# Designing a minibinder for an mRNA interferase

The target is an mRNA interferase from Campylobacterota.

Target sequence: MHFNIYWANLSPVVGREQAGHRPVLVISNDIENQMDIVTVIPVTSRKTGRKVYPNEVLFTLNGKEAILLCHQVRTISKQRLDKKISLLDPKLQQKVIDVLCMRFM

Starting binder sequence: HELTEEEIAARIRELYRELKKGPSPAWDRTLNRFIALILLYDYRFNGIDPFMPPAPPKGETSAEARRKFGDN

The two are predicted to dock like this:
């Protein structure tokens, strides 16, 4: 599950899943807690003219350009994860870690 | 004592340097601690609840995401 991209329900209310359904990158599990939770980074599509900022990572998802919003790290229930889409390219996994640390350097 | 903002940031940088050394038996655990400290930092000093779902990305609806990244 680490560094795999999943469909996830990010809506505030369970039961309205279609309104909040987004791809997310799973970056870790908190298996040390007794809750089944994961930490994720949301994904958005890259529309024409959309800048990719230093706190974001550009990648390809299902043949389309996509952006990881590395400033929006969140913890969600595993129950919010739906279908797995793909594994993040291993070369980009290190880029994600670099960008996550960037504001602390 | 309670860790200061700079002490937390310093620990984040320390864990980052460990991650940059490459694969190790502790790599997954080091990554989890790195992320946990980033979440703690944001909670304590930026007022960000890590369990609050992120705002929807600007300019993209759930339906648009499904059309672009869906199974078909």
């Amino acid at each position: 599950m680490h560094f795999n991209i999943y469909w996830a329900n990010l809506s505030p209310v369970v039961g309205r899943e279609q309104a909040g359904h987004r791809p997310v990158l799973v970056i870790s599990n908190d298996i040390e807690n007794q809750m089944d939770i994961v930490t994720v980074i949301p994904v958005t599509s890259r529309k024409t003219g959309r800048k990719v900022y230093p706190n974001e990572v550009l990648f390809t998802l299902n043949g389309k350009e996509a952006i990881l919003l590395c400033h929006q790290v969140r913890t969600i229930s595993k129950q919010r994860l739906d279908k797995k889409i793909s594994l993040l390219d291993p070369k980009l996994q290190q880029k994600v870690i670099d960008v996550l640390c960037m504001r602390f350097m | 004592h309670e860790l200061t903002e700079e002490e937390i940031a310093a620990r984040i940088r320390e864990l980052y340097r460990e991650l940059k050394k490459g694969p190790s038996p502790a790599w997954d655990r080091t990554l989890n601690r790195f992320i946990a400290l980033i979440l703690l930092y944001d909670y304590r000093f930026n007022g960000i609840d890590p369990f609050m779902p992120p705002a929807p990305p600007k300019g993209e609806t759930s339906a648009e995401a499904r059309r672009k990244f869906g199974d078909n």

All structures and substitution effects described here are computed, not measured.

## Helix 1, the long loop and the tail

Is the R13N+P57A variant worth pursuing for binding?

Prediction: Not for binding; it is about level with the starting design, which remains the incumbent. In helix 1, N13 keeps arginine's hydrogen bond to the backbone of target F104 but no longer packs against F104 or M105. In the long loop, A57 retains target T44 and gives up R22 and L69. Together, these losses seem affordable.

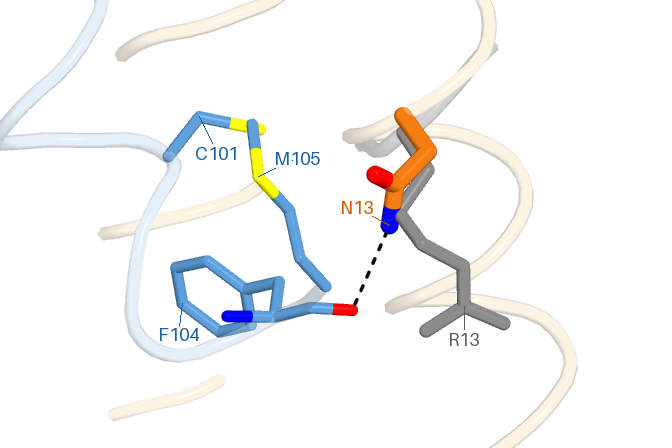
R13N beside target C101, F104 and M105, with the old side chain gray, the new one orange and target residues blue. Here and below, any dashes link polar atoms that lie close in one sampled model; some don't hold up in repeat predictions, and the text doesn't count them.

Does D71Y reduce the binder's affinity for the target?

Prediction: No, affinity seems to increase, and this variant becomes the incumbent. In the binder's tail, aspartate formed a salt bridge with target K83. Tyrosine instead lies against target W7, H21 and D82 and hydrogen-bonds to D82. An aromatic ring with a polar tip probably suits this mixed surface better than an exposed charge.

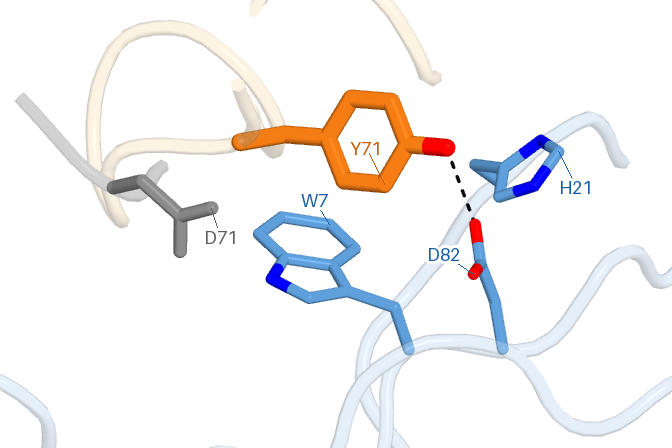
D71Y with target W7, H21 and D82, the old binder overlaid on the new pose.

Is I48L+A65S expected to be affinity-enhancing or affinity-reducing?

Prediction: Expected to be neither, so the incumbent stays. Loop residue I48 only grazed target R74, and leucine finds no lasting contact. In helix 3, A65 brushed target W7, H21 and P23, while serine rests on W7. The loop also loses contacts with target R74 and T75, with no evident net cost.

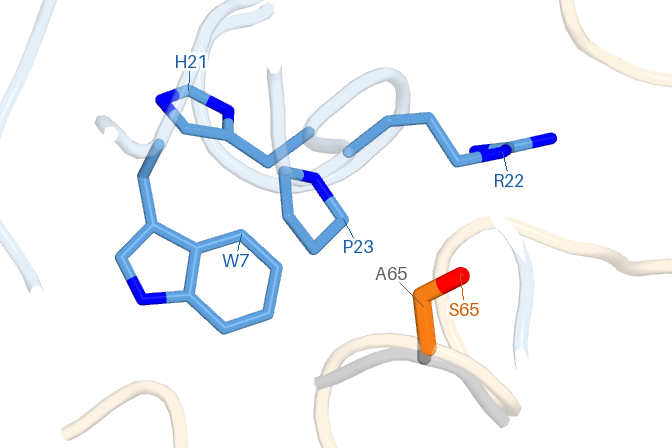
A65S near target W7, H21, R22 and P23.

## Helix 2 and the segments beyond it

What is the effect of N46L on binding?

Prediction: Neutral, and it is not kept. Asparagine and leucine alike only skim target R103 from helix 2, so the greasier side chain probably has little to bury itself against.

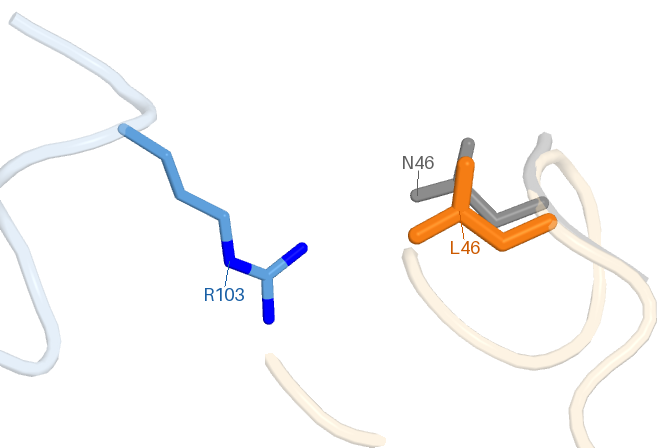
N46L beside target R103.

What does E64N+N72Q do to the binder's affinity?

Prediction: Nothing meaningful; the incumbent stands. Removing the charge at position 64 in helix 3 ends a salt bridge with target K47, which appears dispensable here. In the tail, Q72 preserves the hydrogen bond to target K83, as expected for a bond made by the binder's backbone.

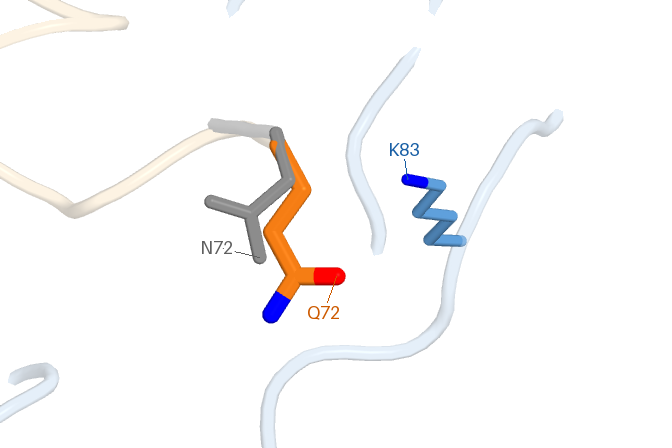
N72Q beside target K83.

Does M52R leave the binding affinity intact?

Prediction: Yes, affinity is intact, with no gain to carry forward. Methionine and arginine both hydrogen-bond to target R74 through the loop's backbone, which may explain why adding a positive charge matters so little.

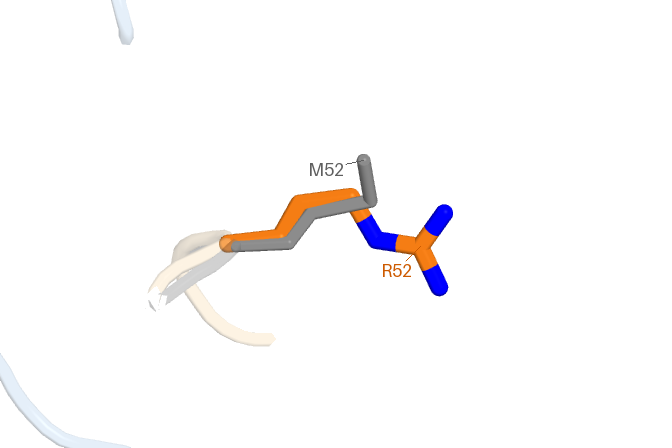
M52R, with no target residue near enough to be drawn.

Is the S62A+K68A variant worth pursuing for binding?

Prediction: Not for binding; it is essentially unchanged and is set aside. Both positions lie in helix 3. A62 still touches target G20 but loses A19 and, lacking a hydroxyl, the hydrogen bond to the H21 backbone. A68 scarcely reaches target S45 and K64, against which lysine packed. Neither original side chain seems essential.

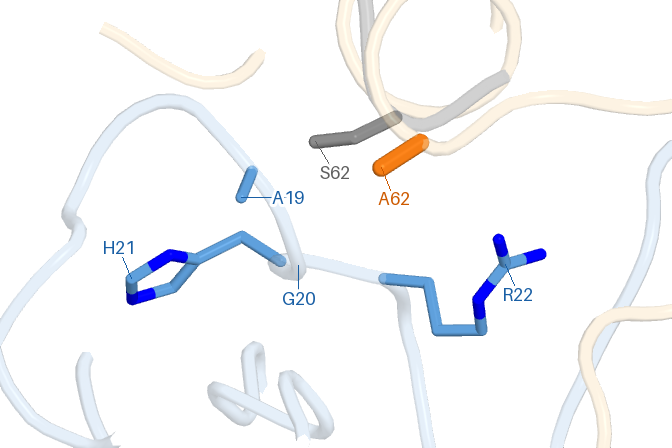
S62A near target A19, G20, H21 and R22.

## Against the target's terminal helix

Does L19Y+D42F reduce the binder's affinity?

Prediction: Yes, affinity seems to decrease, so the incumbent holds. In helix 1, L19 grazed target I97, whereas tyrosine presses on Q94 and I97. In helix 2, F42 packs against target V73 and R103 but cannot replace aspartate's salt bridge with R103. Binder W27 also loses target F3 and I97. The missing charge pair or the disturbed hydrophobic packing could be responsible, and the two substitutions cannot be separated.

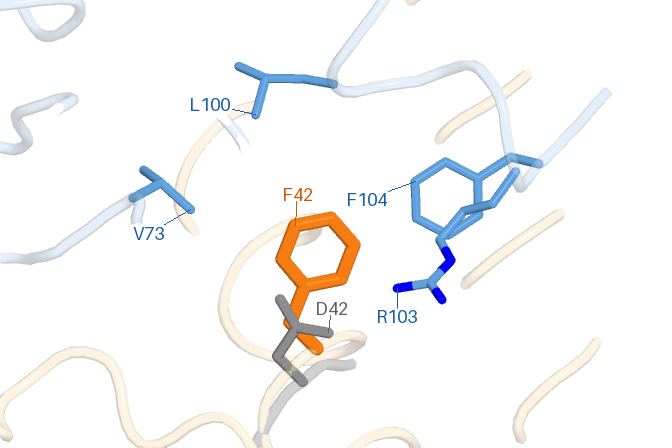
D42F among target V73, L100, R103 and F104.

Is I12E+L19F expected to be affinity-enhancing or affinity-reducing?

Prediction: Expected to be strongly reducing, and the pair is dropped. E12 still meets target F104, but puts a carboxylate where isoleucine offered the ring a nonpolar partner. F19 packs on target I97, which leucine only brushed. Elsewhere in helix 1, R13 stops packing against target F104 and M105, and K20 loses its salt bridge with target D98. Charge in a hydrophobic patch is a plausible cause, though an aromatic ring at 19 may also unsettle the helix.

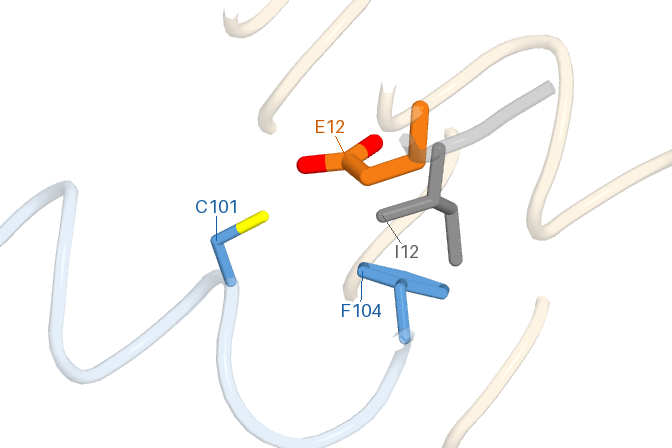
I12E beside target C101 and F104.

What is the effect of K20R+K58D on binding?

Prediction: Positive, and both substitutions join D71Y in the new incumbent. In helix 1, arginine maintains lysine's salt bridge with target D98. In the loop, K58 had no stable partner, whereas aspartate forms a salt bridge with target R50. Reversing the charge beside a basic target residue is an attractive explanation, but neither substitution is tested alone.

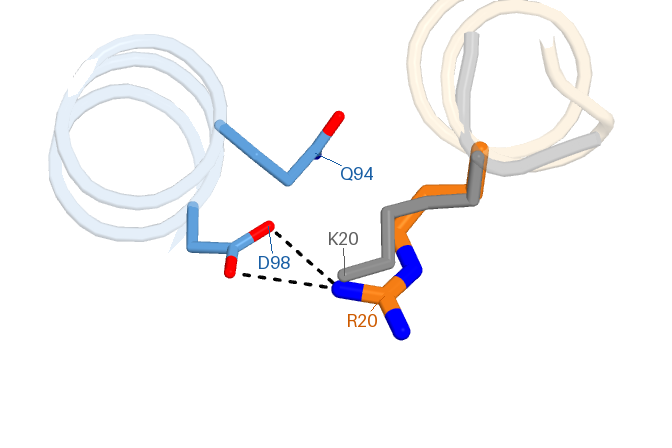
K20R near target Q94 and D98.

## The long loop and helix 3

What does M52R+K68A do to the binder's affinity?

Prediction: Nothing meaningful; affinity holds steady and the incumbent stays. R52 keeps the backbone hydrogen bond to target R74. A68 gives up most of lysine's contact with target S45 and K64, including a backbone hydrogen bond to K64. New packing by binder P57, E60 and F69 may compensate.

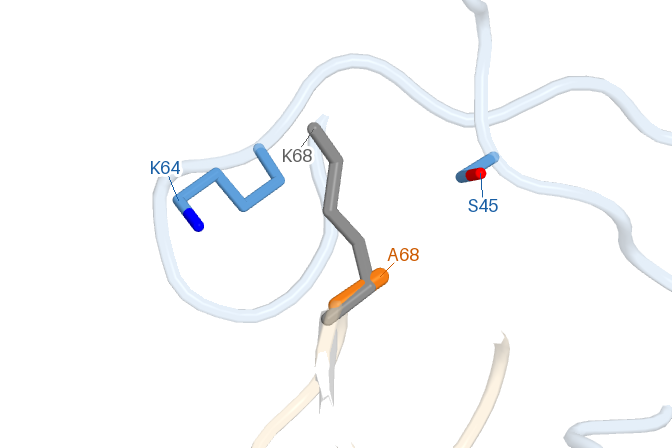
K68A beside target S45 and K64.

Does M52R alone leave the current incumbent's affinity intact?

Prediction: Yes, affinity is intact, and methionine is retained. With R20 and D58 present, position 52 still holds target R74 through its backbone, apparently whichever of these side chains it carries.

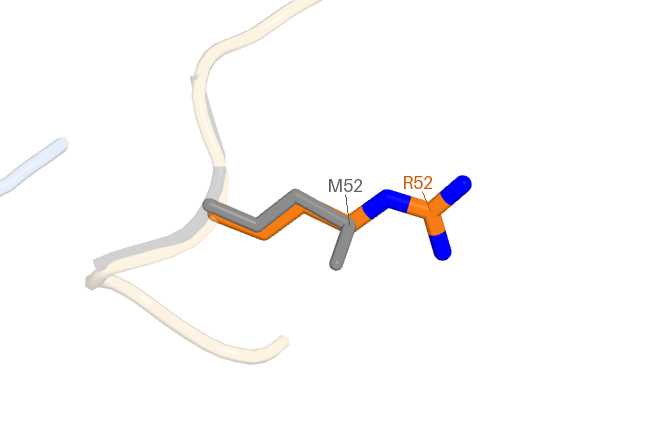
M52R, with no target residue within drawing distance.

Is the F51Y+S62L variant worth pursuing for binding?

Prediction: No, it binds worse and is discarded. In the loop, F51 packed on target I37 and T75, while the more polar tyrosine keeps only T75. In helix 3, leucine loses serine's contact and hydrogen bond with target H21 and lies against A19, G20 and R22. Alanine lost that bond without apparent harm, so leucine's bulk or the missing I37 contact is a likelier cause.

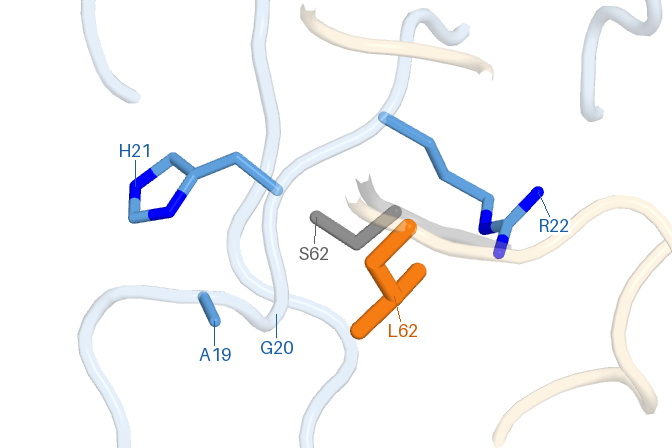
S62L near target A19, G20, H21 and R22.

Does A65E reduce the binder's affinity?

Prediction: Yes, affinity seems to decrease, so alanine stays. A65 rested against target R22. Glutamate instead hydrogen-bonds to the side chain and backbone of target S45, while binder E60 loses its hydrogen bonds to T44 and S45. The new carboxylate appears to compete for a site that E60 already fills.

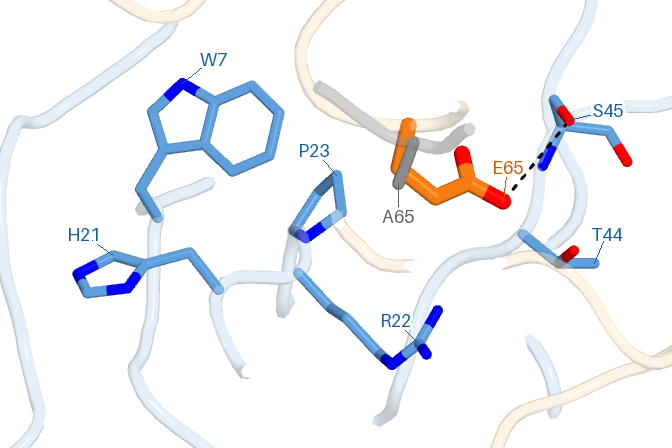
A65E among target W7, H21, R22, P23, T44 and S45.

Is K68A alone expected to be affinity-enhancing or affinity-reducing?

Prediction: Expected to be neither, leaving the incumbent in place. Alanine again nearly loses touch with target S45 and K64, while binder F69 gains contact with target V43. Tested alone, the lysine side chain seems to add little.

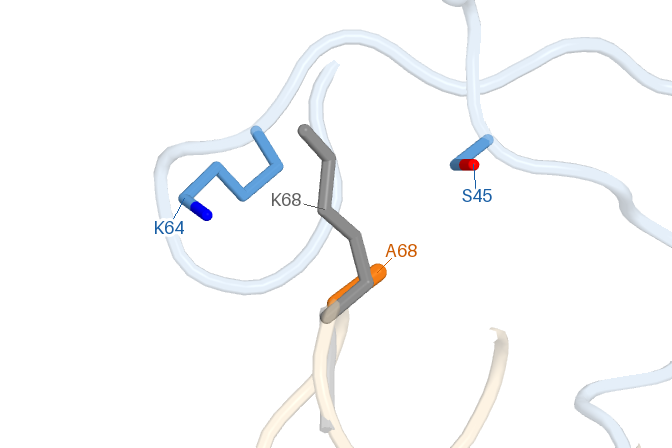
K68A near target S45 and K64.

What is the effect of A65V on binding?

Prediction: Neutral, and it is not adopted. Valine keeps alanine's contact with target R22 and adds P23, but binder F69 loses target P23 and T44, perhaps an even trade. With serine also tolerated, position 65 seems to accept compact, uncharged side chains.

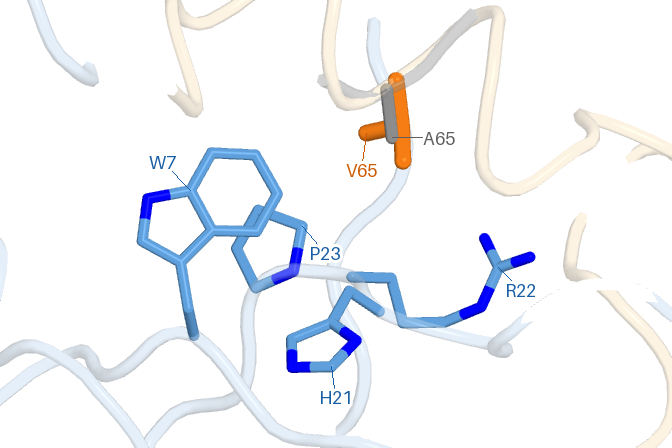
A65V near target W7, H21, R22 and P23.

## What the target wants from a binder

The best design overall carries K20R+K58D+D71Y. It is predicted to bind far better than the starting design, and its interface is modelled with confidence.

Final binder sequence: HELTEEEIAARIRELYRELRKGPSPAWDRTLNRFIALILLYDYRFNGIDPFMPPAPPDGETSAEARRKFGYN

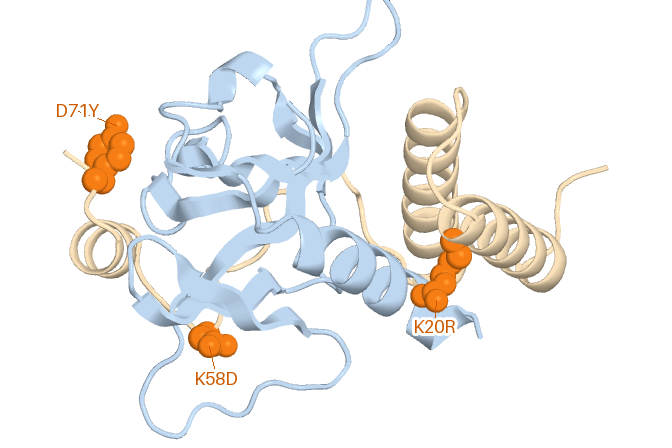
The final complex, with the target pale blue, the binder pale orange and side chains differing from the start as orange spheres.

The predictions favor a hydrophobic face against target F3, I97, L100, C101 and F104, supplied by binder I12, Y16, L19, W27, L31, F34, I38 and Y41, though most of these are never varied. Complementary charges flank it, with binder R20 meeting target D98 and binder D42 meeting target R103.

Along the loop, they favor F51 against target I37 and T75, an acid at 58 facing target R50, and E60 hydrogen-bonding to target T44 and S45. Farther on, aromatic side chains suit the surface around target W7: binder F69 packs broadly there, and Y71 gives the only predicted gain traceable to a single substitution.

Binder positions 46, 52 and 68 tolerate the replacements tried, while 62 and 65 seem best kept small and uncharged. The predictions argue against glutamate at 65. Less certainly, because these changes come in pairs, they also argue against charge at 12, aromatic rings at 19 or 42, tyrosine at 51 and leucine at 62.